A methionine on one strand of the copper chaperone PCu(A)C from Kordiimonas lies against aromatic side chains of the 88-residue minibinder examined here. Around it, the target presents nonpolar patches bordered by arginines and glutamates. All structures and binding outcomes described below are computed, and none has been measured.

Target sequence: MKKLLLSTLILIANFYTPAASMHEGDDHVHGLEISQPWARQTGNRTVSAAIYMNVANKGAFLDQLIDVTSDAAERVQVHQSLEQDGIMRMHHVSALPIAPNENLAFEPGGYHIMLTRLASPLKEGDIFPVTLTFEKAGDVTVHVLVTGIAGLQE

Starting binder sequence: MDIIEKIVEKYWDLLNELFKEVVKEVKKRGKDLKTAKAIFEYLIFASLQEAKDDGLSEEENYKSFKKALKRRIKNASKYVDEYLEARQ

The predicted pose of the binder on its target:
Amino acid sequence: MKKLLLSTLILIANFYTPAASMHEGDDHVHGLEISQPWARQTGNRTVSAAIYMNVANKGAFLDQLIDVTSDAAERVQVHQSLEQDGIMRMHHVSALPIAPNENLAFEPGGYHIMLTRLASPLKEGDIFPVTLTFEKAGDVTVHVLVTGIAGLQE
Amino acid sequence: MDIIEKIVEKYWDLLNELFKEVVKEVKKRGKDLKTAKAIFEYLIFASLQEAKDDGLSEEENYKSFKKALKRRIKNASKYVDEYLEARQ
Repeated sequence: MKKLLLSTLILIANFYTPAASMHEGDDHVHGLEISQPWARQTGNRTVSAAIYMNVANKGAFLDQLIDVTSDAAERVQVHQSLEQDGIMRMHHVSALPIAPNENLAFEPGGYHIMLTRLASPLKEGDIFPVTLTFEKAGDVTVHVLVTGIAGLQE
Repeated sequence: MDIIEKIVEKYWDLLNELFKEVVKEVKKRGKDLKTAKAIFEYLIFASLQEAKDDGLSEEENYKSFKKALKRRIKNASKYVDEYLEARQ
């Protein structure tokens, strides 16, 4: 009786295989998900801007963000702000690893994509393309929403 | 290294003074360190945009940025309030 119940539970457990393993080859399993990309308006200035977003690695393998490009600026780089003992530091990141099942936030005070020498001012309500290049996933193009001064409301 | 990066490195001590003032003002208003970091980063970019013009000499750009930072340090409570009001 108890051996039969145990055998039944094993069979039922096989029906509850995680969806990720059932969809090998789907974008959900191998792909990166980028959500809520935004940047603040710049008024009439064209010096610099920062892009923020969320990056989720829904795949089974480590990937790396290795390049970012956009026609919106002459130079596009990933930067990281770090706080240590009440001191902020900021530095360029040439390759940013994103582990399987990691949700990495680009948020004020952390990672951001710095645009330098904008082609034109960013105005609230504008939408512009940015292409992120991942070592394994390749190019992913997202459309950045230009927000007001306070950023994306949530 | 780009002119923007040079400017930020040159005045990093002033930038950290601004950060300390922003943290202090944000704490007075019952907000957390995450909010302080967001306001600080906004004020850095605002200072860069306000102070910079590609037609100016490197020295003029340095002076303009320094002036923008010192004004924000001196008036941190005002700028923190403006940011928080804009988010409402």

Each mutant is made from the parent sequence, meaning the best binder design up to that point, and is compared with it.

## I4K and N16E

In the binder's first helix, I4 rests against target V47, while N16 touches target I87 and hydrogen-bonds to the M88 backbone. With I4K and N16E together, predicted affinity decreases. No reliable complex emerges. Charge may suit neither the nonpolar contact nor the backbone bond, but the effects cannot be separated.

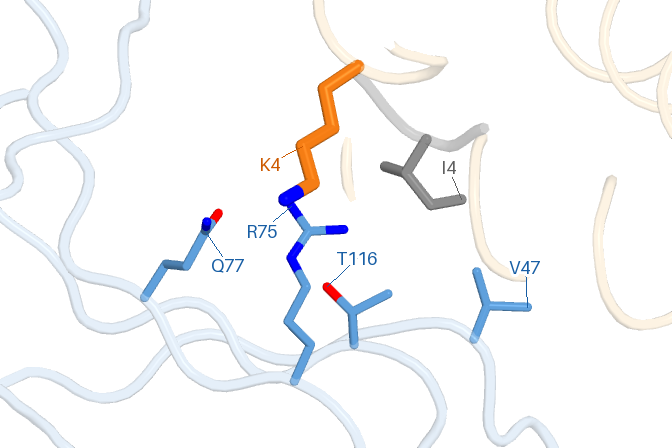
I4K laid onto the parent pose near target V47 and T116, with the old side chain gray, the new one orange and target residues blue. Each close-up shows one of several predicted models, with close polar atoms joined by dashes; some don't hold up in repeat predictions, and the text doesn't count them.

## K34H

K34H replaces a second-helix lysine that forms a salt bridge with target E107. The mutation is predicted to be neutral and is not retained. Histidine still lies against E107, which suggests that simple contact serves about as well as the charge pair.

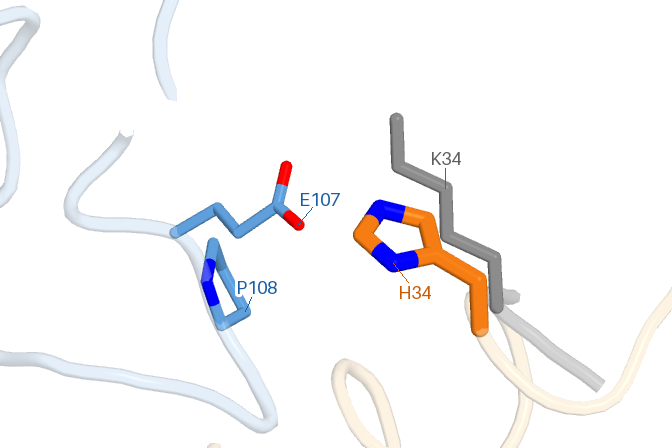
K34H beside target E107 and P108.

## E5K and A86K

E5K reverses a first-helix charge paired with target R75, and A86K enlarges a third-helix residue that grazes target A150 and Q153. The pair is predicted to be deleterious. The binder's placement becomes uncertain. Repulsion between binder K5 and target R75 is plausible, although A86K may also contribute.

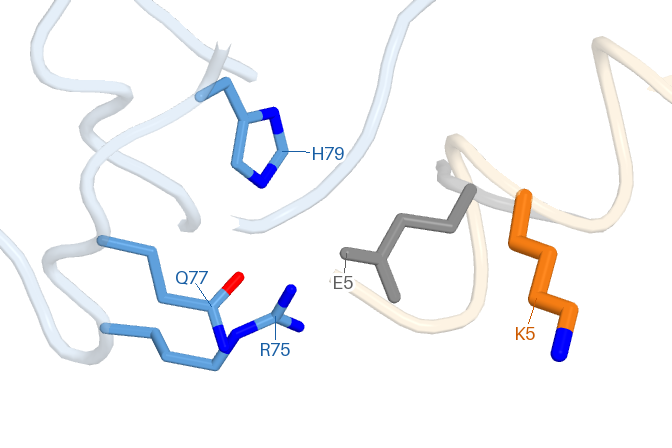
E5K laid onto the parent pose near target R75, Q77 and H79.

## F19K

Binder F19, in the first helix, covers target E83, G86 and M88. Changing it to lysine brings a predicted loss. No dependable pose remains, but any attraction to E83 apparently fails to replace the ring's packing against methionine and glycine.

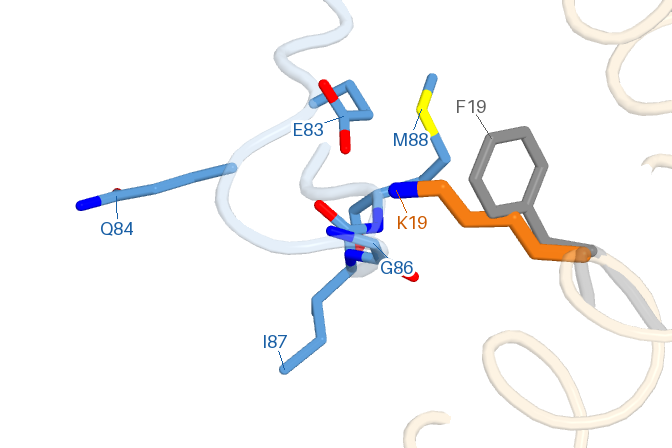
F19K laid onto the parent pose near target E83, G86 and M88.

## K20L

K20L puts leucine at the next binder position, where lysine only brushes target G86. Predicted affinity decreases, and the mutant cannot be placed with confidence. So marginal a contact does not explain the result.

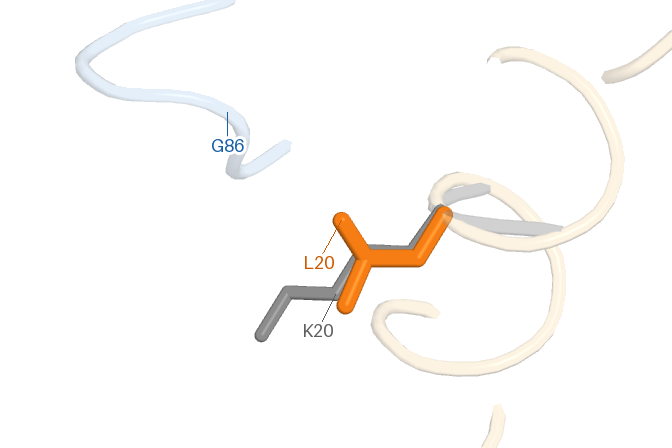
K20L laid onto the parent pose near target G86.

## D54N

D54N neutralizes a binder loop aspartate that has no persistent target contact. The mutation is predicted to be harmful, and the binding arrangement is unresolved. Direct contacts offer no explanation, though longer-range attraction to target R45 and R117 may matter.

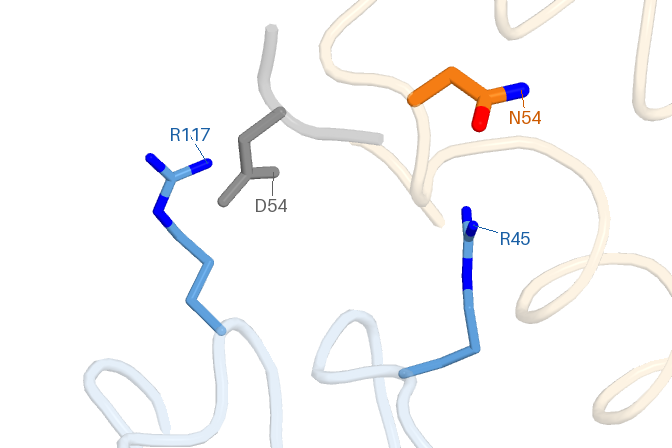
D54N laid onto the parent pose near target R45 and R117.

## Q49N

Binder Q49, in the second helix, touches target T42 and R45, bonds through its backbone to R45, and hydrogen-bonds to the S48 backbone. Shortening it to asparagine gives a large predicted gain, and this mutant becomes the parent sequence. N49 gives up T42, keeps the other interactions and adds a hydrogen bond to the backbone of target V47. The amide, now one methylene nearer the helix, probably matches this stretch of target backbone more closely.

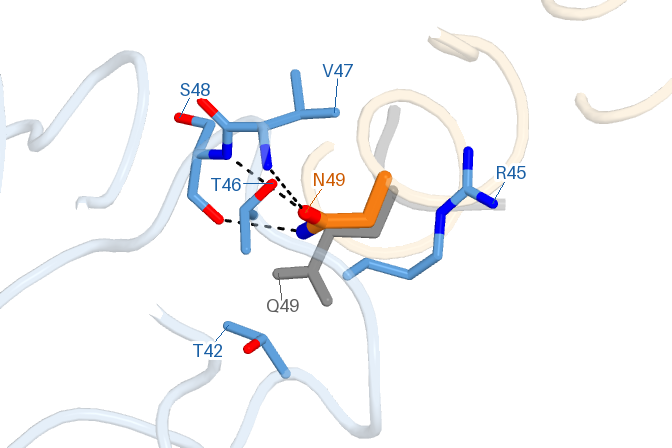
Q49N among target T42, R45, V47 and S48.

## Y42Q and L48I

Both mutations fall in the second helix, where Y42 lies against target R40 and I149, and L48 skims target V47 and M114. With Y42Q and L48I, predicted affinity decreases. I48 settles against V47, but Q42 keeps only R40, and binder Y83 loses its hydrogen bond to that arginine. The missing ring may have supported this patch, although a cost from β-branched isoleucine in the helix is also possible.

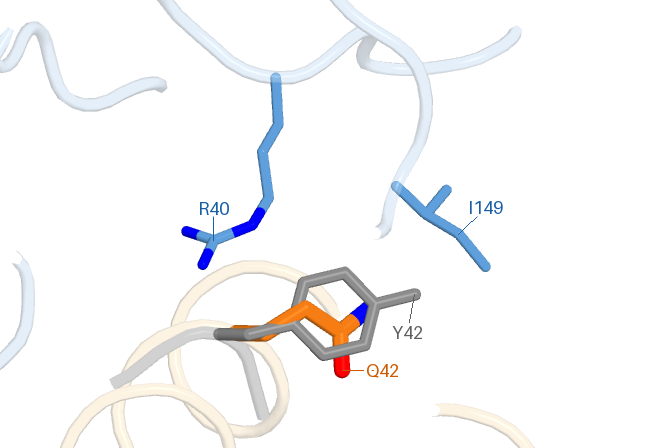
Y42Q beside target R40 and I149.

## A86K

A86K now appears alone, replacing an alanine in glancing contact with target I149, A150 and Q153. The result is a predicted loss. Lysine packs against I149, while binder K37 loses contact with target E83. These changes give no clear cause, though a long, charged side chain may be ill suited to the nonpolar patch.

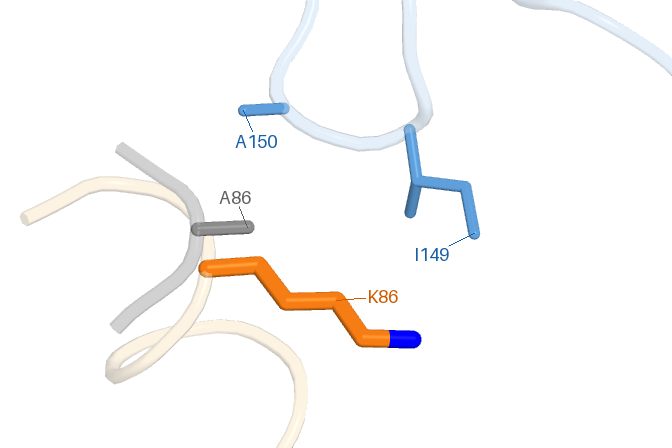
A86K beside target I149 and A150.

## Y42K and Y83V

Y42K removes the ring lying on target R40 and I149, and Y83V removes a third-helix hydrogen bond to R40. Predicted affinity decreases sharply, with no trustworthy complex to inspect. Losing both tyrosines while placing a positive charge beside arginine probably disrupts this patch, but neither mutation can be blamed alone.

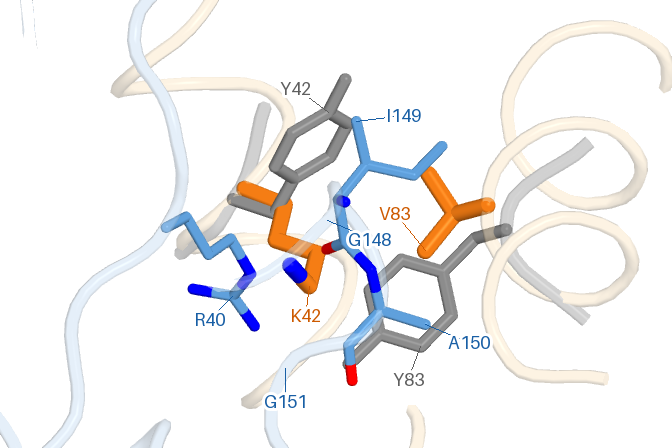
Y42K and Y83V laid onto the parent pose near target R40, I149 and A150.

## K52I

K52I changes a binder loop lysine that leans on target V47. Predicted affinity increases greatly, and the mutation joins Q49N in the parent sequence. Isoleucine keeps the V47 contact and probably offers valine a better nonpolar partner, while removing a positive charge near target R45. Elsewhere, binder W12 gains a hydrogen bond to the target M88 backbone and contact with M90, and binder N16 packs against M88. The benefit may therefore extend beyond the loop.

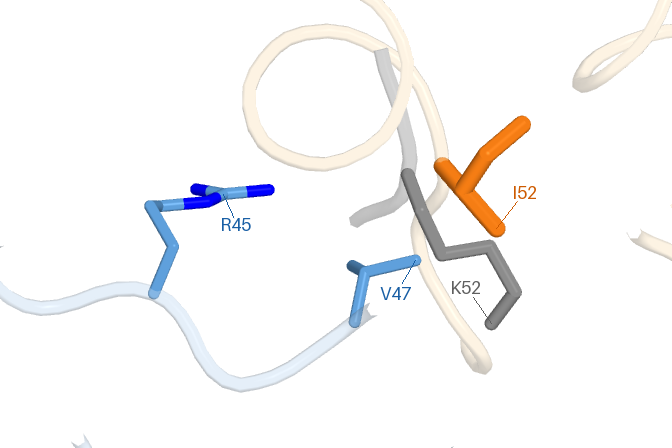
K52I beside target R45 and V47.

## Y83A

Binder Y83 now hydrogen-bonds to target R40 and the A150 backbone, and also rests on A150. Truncating it to alanine is predicted to be deleterious. A83 makes no lasting target contact, and binder R87 also leaves A150. Binder E41 and F45 gain contacts with target H112, but these apparently cannot make up for tyrosine's reach and hydroxyl group.

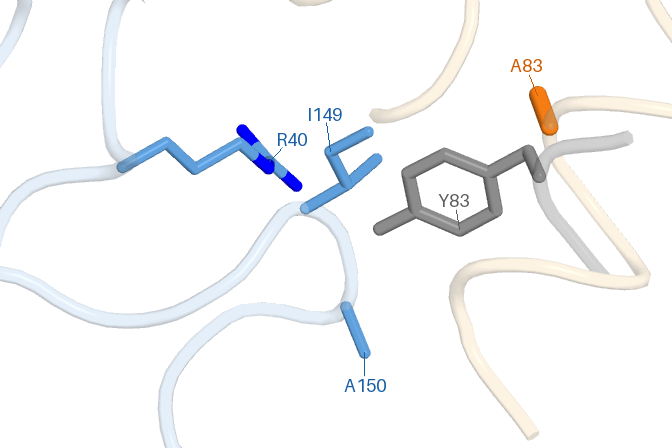
Y83A near target R40, I149 and A150.

## K37L and F45W

In the second helix, K37 touches target E83 and G109, while F45 sits on target S48, A49, A50 and M114. Combining K37L with F45W is predicted to be harmful. L37 trades E83 for target M88, and W45 retains only S48. The indole may be too large for the surface that phenylalanine fits, though removing the positive charge near E83 could also matter.

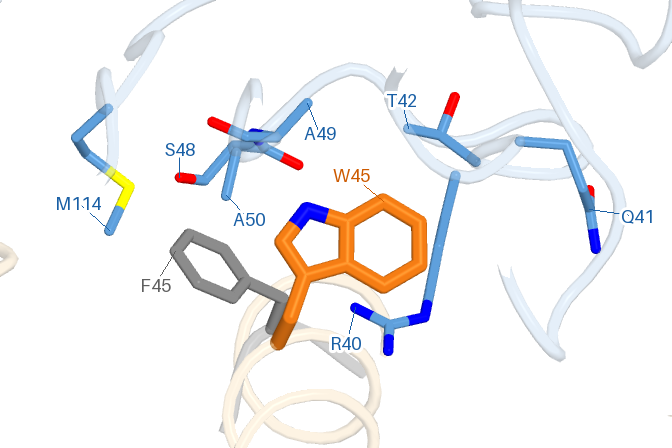
F45W beside target S48, A49, A50 and M114.

## N16M

N16M replaces the asparagine that contacts target I87 and M88 and hydrogen-bonds to the M88 backbone. A large predicted loss follows. Methionine preserves the packing but not the bond, and binder W12 loses its own bond to M88 along with its contact with target M90. New packing elsewhere does not compensate. The asparagine amide probably aligns the first helix with this strand, an inference consistent with the earlier mutant carrying N16E, since glutamate cannot donate a side-chain hydrogen bond either.

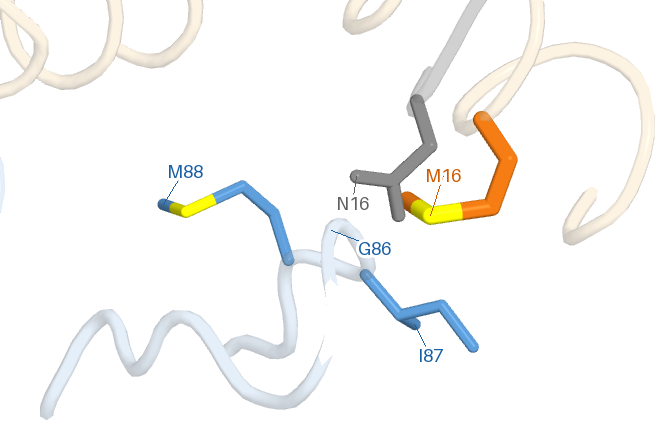
N16M beside target G86, I87 and M88.

## V8L and A68V

V8L and A68V enlarge residues in the first and third helices, neither of which steadily contacts the target. Together they are predicted to be beneficial, and both are retained. L8 just reaches target M114, while V68 stays off the interface. Binder D2 switches its salt bridge from target R75 to R117, binder D54 loses a bridge it had by now formed with R117, and the backbone of binder R87 bonds to target Q153. Fuller packing within the binder may adjust how its helices sit, but neither mutation is tested alone.

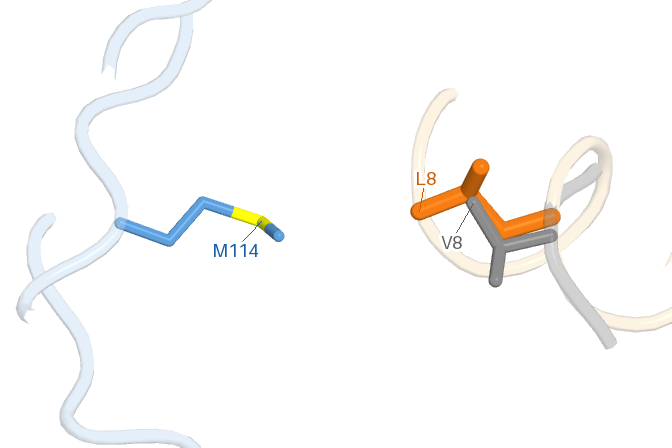
V8L near target M114.

## What the target favors

The best design carries V8L, Q49N, K52I and A68V. Its interface is modelled with confidence, and it represents a large predicted gain over the start.

Final binder sequence: MDIIEKILEKYWDLLNELFKEVVKEVKKRGKDLKTAKAIFEYLIFASLNEAIDDGLSEEENYKSFKKVLKRRIKNASKYVDEYLEARQ

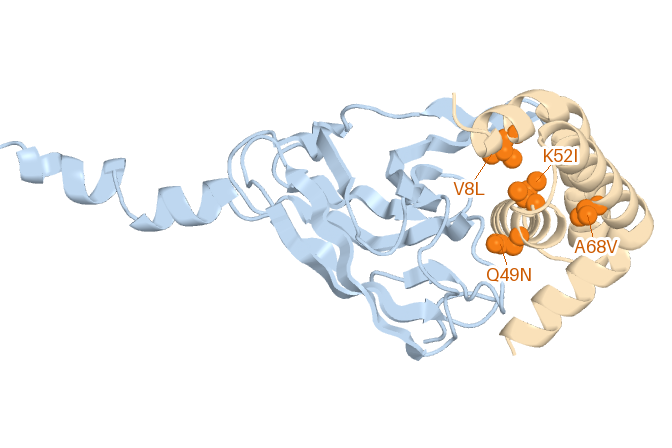
The final complex, with the target pale blue, the binder pale orange and the side chains changed by V8L, Q49N, K52I and A68V as orange spheres.

The predictions favor short amides that bond to the target's backbone: binder N16 at target M88, and binder N49 at target V47 and S48. Nonpolar packing surrounds these bonds, with binder W12, F19 and F40 around M88, and isoleucine at binder position 52 against V47. In the second helix, F45 covers target A50 and M114, while E41 hydrogen-bonds to target Y52 and S81. Tyrosines at binder positions 42 and 83 suit the target's R40, I149 and A150 patch, and acidic binder residues complement target R75 and R117. Slightly larger nonpolar residues at binder positions 8 and 68 are favored as a pair. Binder W12, F40 and E41 are never mutated, so their importance rests on modelled contacts alone.

The predictions disfavor replacing the binder's N16 amide with packing alone, removing its interface rings, neutralizing D54, or placing lysine at 19 or 86 or leucine at 20. Lysine at 4 or 5 and tryptophan at 45 also appear unfavorable, although that evidence comes only from paired mutations.